# Designing a nanobody against an algal SUMO

The target is the small ubiquitin-related modifier (SUMO) from Chlamydomonadales: MADVKAEAKAEVINITIKTSDGEVAFKIKKSTKMSKVFAAYAQKKGVPEGHYRFVLDGARIGNDVTAAEIGLEDGDSIDAYVEQLGG

The starting binder is a nanobody of 122 residues: QVQLVESGGGVVQAGGSLRLSCAASGSSFRLVVGAWYRQAPGNVRRLVAAIRISGTSANYEDSVRGRFTISRDNAENTVSLQMNSLKPEDTAIYYCNVLAVFTPGGRTYWSWGQGTQVTVSS

Both chains are numbered sequentially, without an antibody numbering scheme. Every structure and binding effect here is computed, and none is measured.

The site is a largely acidic patch of the target, comprising a loop from L56 to R60, a helical stretch at A68, E69 and I70, and the loop that follows through G71, E73 and D76, with K30 nearby. The binder meets it with all three CDR loops and with framework residues Y37 and L47. Each trial alters the best design so far, called the reference, which at first is the starting binder.

## 1. R52I

The binder's R52, in CDR2, forms salt bridges with the target's D57 and D76, lies against L56 and G71, and hydrogen-bonds to the G71 backbone. Should we prioritize R52I when choosing binders to make?

No, predicted binding falls sharply, and no reliable bound arrangement emerges. Isoleucine offers neither charge nor side-chain hydrogen bonds, so it probably leaves the two aspartates without a partner.

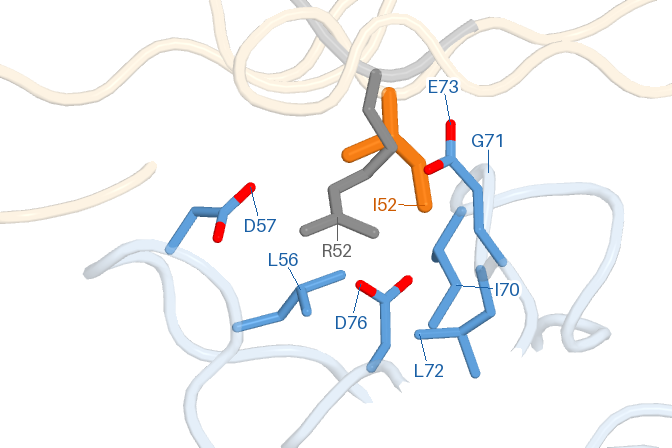
R52I overlaid on the reference pose near target L56, D57 and D76, with the old side chain gray, the new one orange and target residues blue. Only one of the repeated predictions is pictured each time, with dashes for its possible hydrogen bonds; the discussion ignores those that don't recur across predictions.

## 2. R52H

Consider R52H, which replaces the same arginine between the target's D57 and D76. Does it raise, lower or preserve binding?

It lowers predicted binding greatly, and the complex cannot be placed with confidence. Histidine can hydrogen-bond, but it is shorter and mostly neutral, and so is unlikely to bridge both carboxylates.

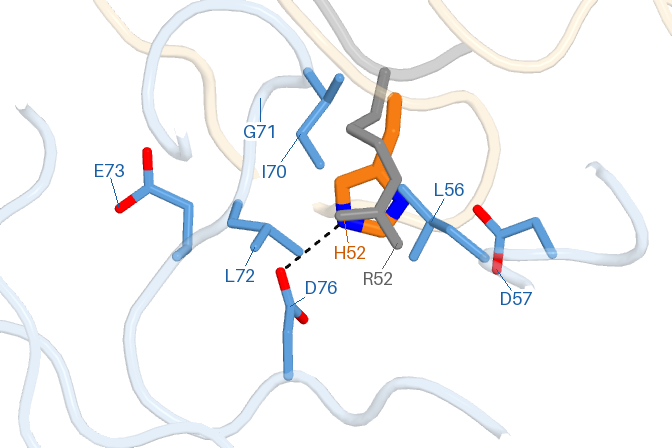
R52H beside target L56, D57, G71 and D76.

## 3. S54K and L99E

The binder's S54 hydrogen-bonds to the target's D57, while L99 in CDR3 rests on A59. Can we order S54K with L99E without worrying about losing binding?

No, binding is expected to drop. K54 leans on D57 without the hydrogen bond, and E99 merely grazes R60. The binder's V32 leaves D57, although its N59 gains contacts with G71 and the L72 backbone. Neither new charge finds a salt bridge, which may leave the lost contacts unpaid for, but either substitution could be responsible.

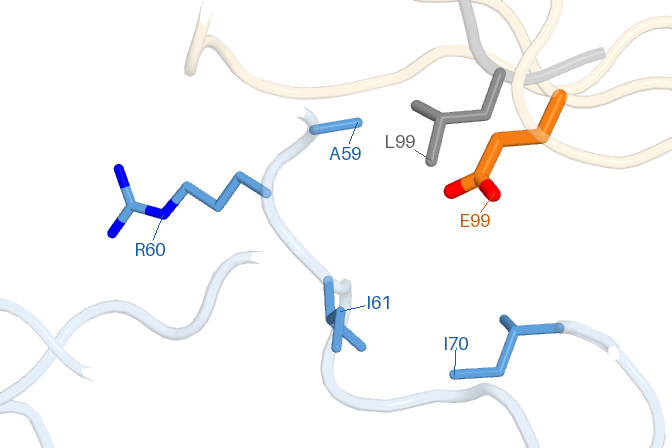
L99E with target A59, R60 and I70.

## 4. S57F and N59L

In CDR2, S57 hydrogen-bonds to the target's E73. N59 touches K30 and A68, hydrogen-bonding to the former and to the backbone of the latter. After S57F and N59L, does the binder hold on more or less avidly?

Far less avidly, the prediction suggests, and its placement becomes uncertain. Both substitutions put hydrophobic groups against polar partners, a plausible cost that we cannot divide between them.

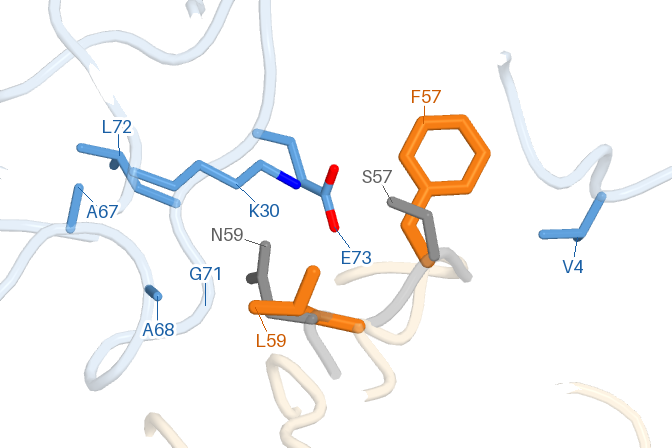
S57F and N59L near target K30, A68 and E73.

## 5. V33L

The binder's V33, in CDR1, sits against the target's I70. Would V33L compromise the binder's hold?

Yes, the modelled hold weakens. L33 still meets I70 and the binder's N59 gains a hydrogen bond to E73, but V32 loses D57, A50 loses E69, and Y37 loses its hydrogen bond to E69. Leucine branches farther from the backbone than valine, and that shape may nudge neighbouring contacts apart.

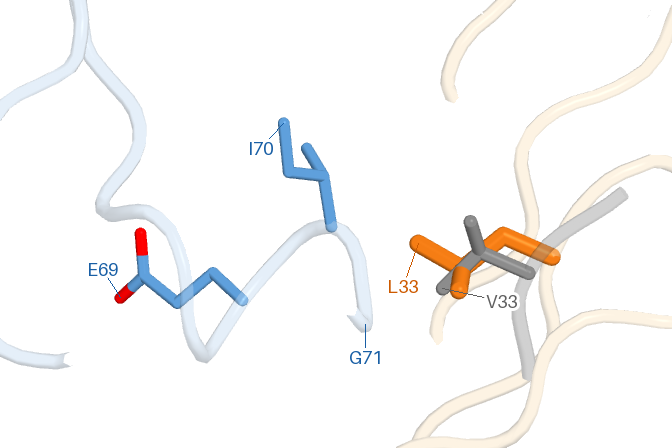
V33L next to target E69, I70 and G71.

## 6. R52E

R52E reverses the charge of the binder residue that pairs with the target's D57 and D76. What is the net effect on binding?

A large predicted loss, with no dependable docking. Glutamate removes the salt bridges and would probably be repelled by the acidic residues around it.

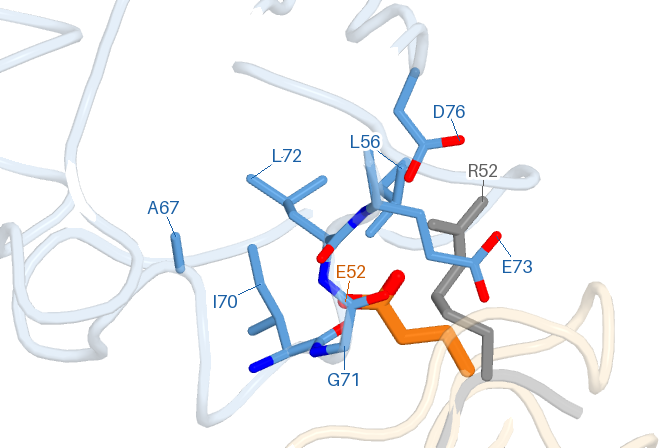
R52E overlaid on the reference pose near target L56, E73 and D76.

## 7. V33I and G55K

The binder's V33 contacts the target's I70, and G55 in CDR2 only brushes E73. Should a design with V33I and G55K get priority?

Yes, predicted binding rises, and this becomes the reference. I33 keeps the I70 contact, and K55 forms a salt bridge with D76. The gain comes despite losing the V32 contact with D57, the L99 contact with A59 and the S57 backbone hydrogen bond to E73. An added positive charge on an acidic surface is an appealing explanation, though the two substitutions are not separated here.

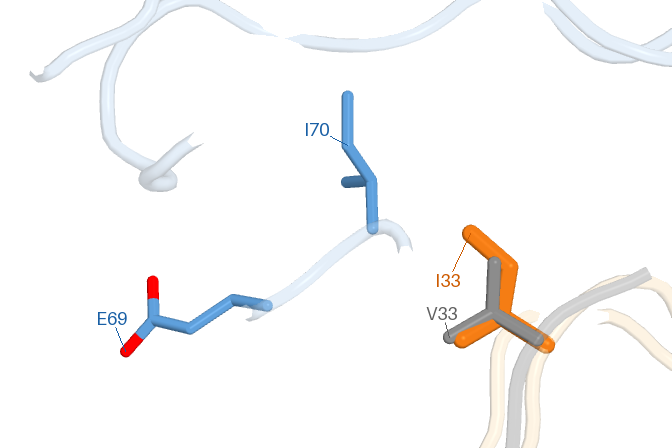
V33I beside target E69 and I70.

## 8. A50Q and R52D

The binder's A50 lies against the target's E69, and R52 still pairs with D57 and D76. Do A50Q and R52D together raise, lower or preserve binding?

They lower it steeply in the prediction, leaving no trustworthy complex. Aspartate plausibly meets the same repulsion as glutamate at position 52. That could account for the whole result, so we learn little about glutamine at 50.

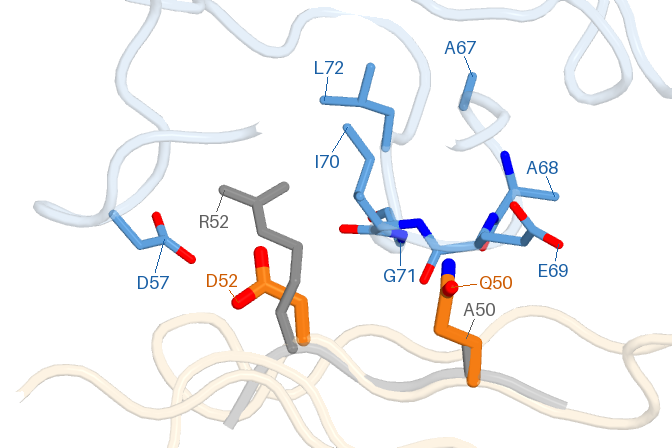
A50Q and R52D overlaid on the reference pose near target D57, E69 and G71.

## 9. K55R and N59R

The binder's K55 pairs with the target's D76, while N59 touches A68 and hydrogen-bonds to K30. Can we order K55R with N59R and count on keeping binding?

No, a severe drop is predicted, and the binding geometry is unresolved. K55R preserves charge, whereas N59R brings a long cation toward the target's K30. Repulsion or crowding there is a reasonable suspicion, but neither substitution is tested alone.

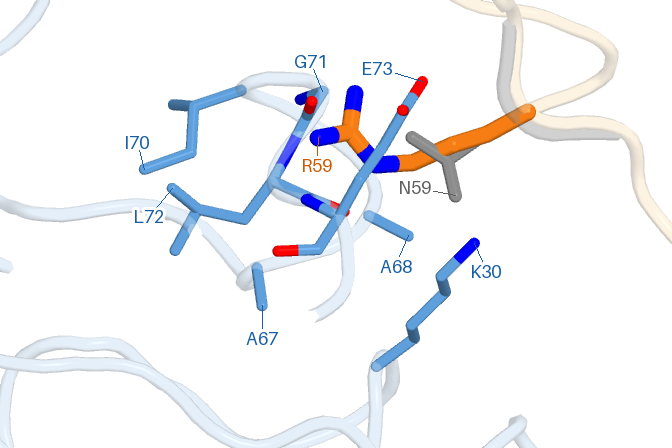
N59R overlaid on the reference pose near target K30, A68 and E73.

## 10. S57V and V101I

The binder's S57 hydrogen-bonds to the target's E73, and V101 in CDR3 rests on A59. With S57V and V101I, is binding more or less avid?

Less avid, by the computation. V57 hardly reaches E73, and I101 only skims G58 and A59. Valine lacks serine's hydroxyl, and isoleucine gains no packing from its extra carbon, so both may contribute.

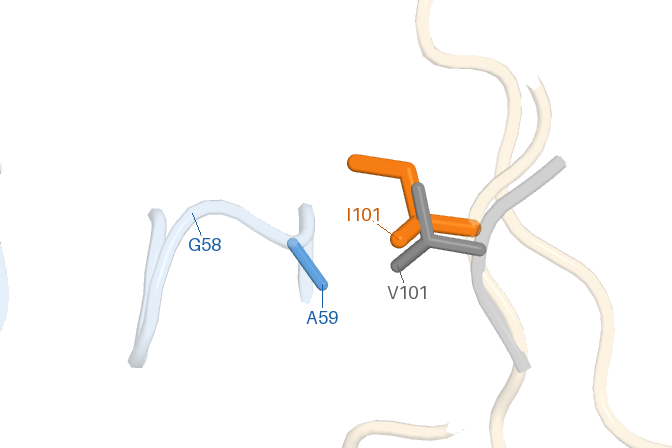
V101I beside target G58 and A59.

## 11. T108E

In CDR3, T108 touches the target's A59 and hydrogen-bonds to the R60 backbone. Is T108E likely to compromise the hold?

Probably not; the predicted hold stays about the same, and the reference keeps threonine. E108 retains both interactions and also lies against R60, but forms no salt bridge. Placing opposite charges near each other does not guarantee a gain.

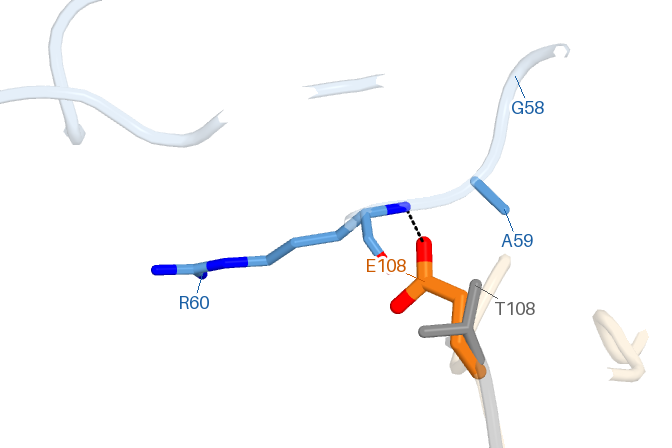
T108E with target G58, A59 and R60.

## 12. R52K and W110M

The binder's R52 bridges the target's D57 and D76, while W110 in CDR3 covers V65 and I70. What is the net effect of R52K with W110M?

A large computed loss, with no convincing bound structure. Lysine keeps the charge but lacks arginine's broad array of hydrogen-bond donors, and methionine offers less surface than tryptophan. Either could matter, so we cannot tell whether lysine alone would serve at 52.

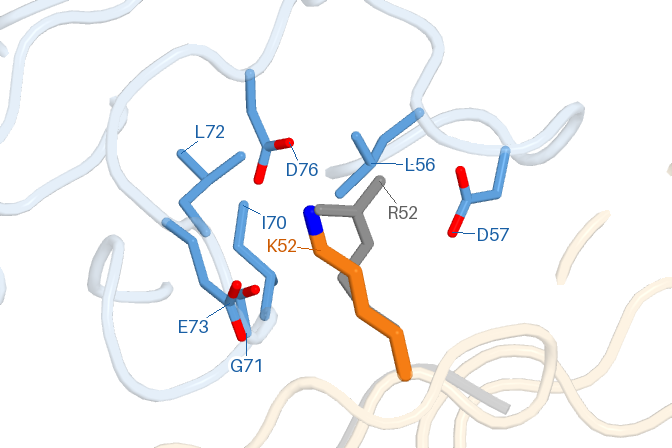
R52K overlaid on the reference pose near target L56, D57 and D76.

## 13. T108S

T108S removes a methyl group from the binder residue that meets the target's A59 and the R60 backbone. Should we prioritize it?

Yes, binding is predicted to rise, and this becomes the reference. S108 keeps both interactions, and the binder's L99 regains its contact with A59. Losing threonine's branch may let CDR3 settle better, though bulk alone is no explanation, since the longer glutamate is tolerated.

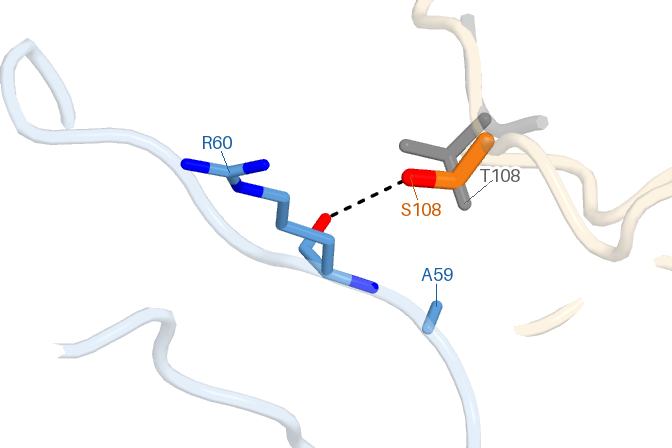
T108S beside target A59 and R60.

## 14. I33V and I53M

Consider I33V, which restores the original residue against the target's I70, together with I53M, at a CDR2 position with no persistent target contact. Does the pair raise, lower or preserve binding?

It raises predicted binding, and both substitutions carry forward. V33 still touches I70 and M53 makes no lasting contact, but the binder's K55 now pairs with E73 as well as D76. A small shift of CDR2 might be responsible, though we cannot assign it to either substitution.

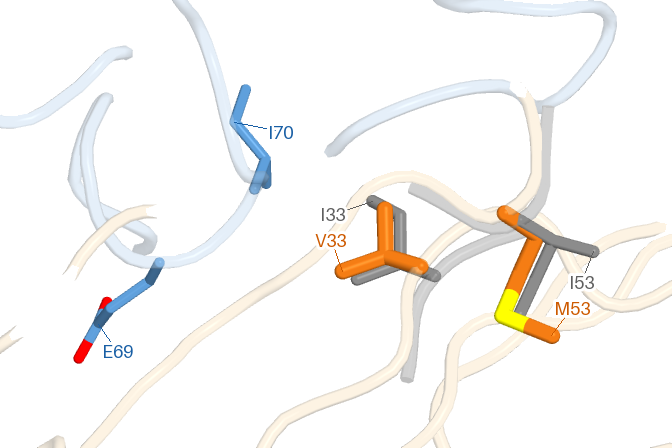
The I33V and I53M variant, with target E69 and I70.

## 15. S28D

The binder's S28, in CDR1, has no consistent contact with the target. Can we order S28D without fear of losing binding?

Yes, binding is expected to hold steady, and the reference is unchanged. D28 makes no regular contact either, so its charge is probably too far from the acidic patch to matter.

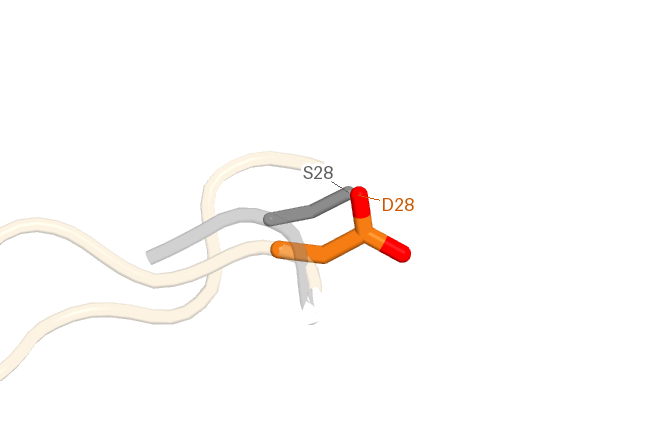
S28D, with no target residue close enough to draw.

## 16. V32R

The binder's V32 lies against the target's D57 and A59. After V32R, does it bind more or less avidly?

Less avidly, according to the prediction. R32 keeps both contacts and hydrogen-bonds to the D57 backbone, but the binder's R30 loses its own bond to that backbone. The new arginine seems to displace an existing partner without adding a salt bridge.

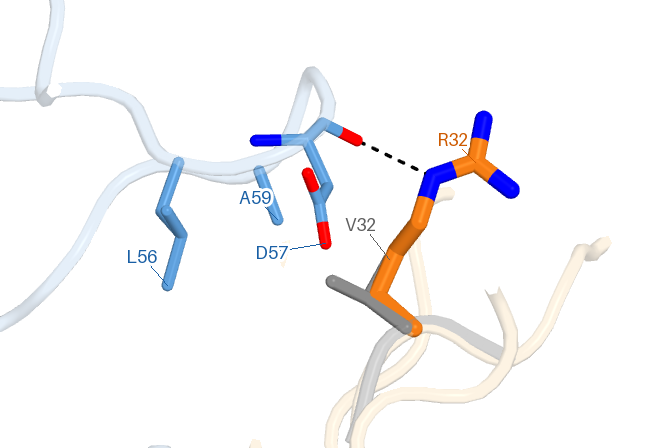
V32R near target L56, D57 and A59.

## 17. A50H and K55W

The binder's A50 now only grazes the target's A68, E69 and G71, while K55 pairs with E73 and D76. Would A50H with K55W compromise the hold?

Yes, severely in the prediction, which yields no credible placement. Tryptophan cannot make the salt bridges, and histidine may crowd the target's helix. Their separate shares are unknown.

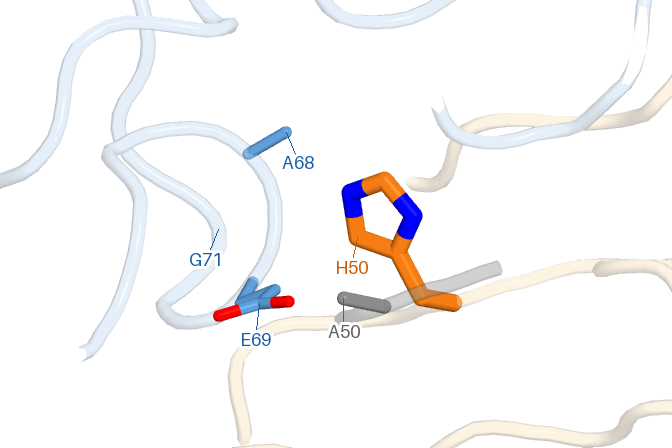
A50H beside target A68, E69 and G71.

## The resulting design

The best design comes from trial 14 and differs from the start by I53M, G55K and T108S: QVQLVESGGGVVQAGGSLRLSCAASGSSFRLVVGAWYRQAPGNVRRLVAAIRMSKTSANYEDSVRGRFTISRDNAENTVSLQMNSLKPEDTAIYYCNVLAVFTPGGRSYWSWGQGTQVTVSS

Its predicted binding is far better than that of the starting binder, and its modelled interface is confident.

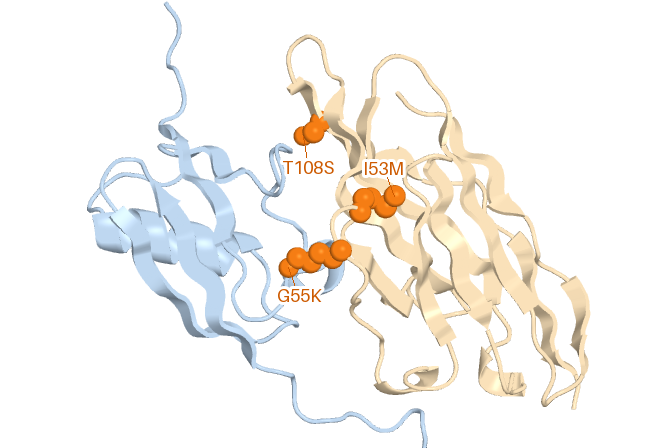
The final complex, with the target pale blue, the binder pale orange and the side chains that differ from the start as orange spheres.

## What this target wants

The predictions favor a binder whose CDR2 answers the acidic patch with well-placed positive charge. The clearest case is arginine at 52, spanning the target's D57 and D76: every variant that replaces it fares far worse. Lysine at 55 reaches E73 and D76, although its benefit is never isolated. Small polar side chains at binder positions 54, 57 and 59 supply hydrogen bonds to the target's D57, E73 and K30.

Around the target's A59 and I70, the favored design uses compact hydrophobic residues, with valine at 32, 33 and 101 and leucine at 99, while W110 covers V65 and I70. Serine is preferred at 108, and methionine at 53 arrives in an improved pair without a steady contact of its own. The binder's R30, Y37 and L47 also hold the target in the model but are never varied.

The predictions argue against replacing R52, against leucine at 33 and against arginine at 32. On the weaker evidence of paired substitutions, they also discourage enlarging A50, shrinking W110 or making the polar CDR2 contacts hydrophobic. Added charge looks useful only where it can reach a partner without displacing an existing one.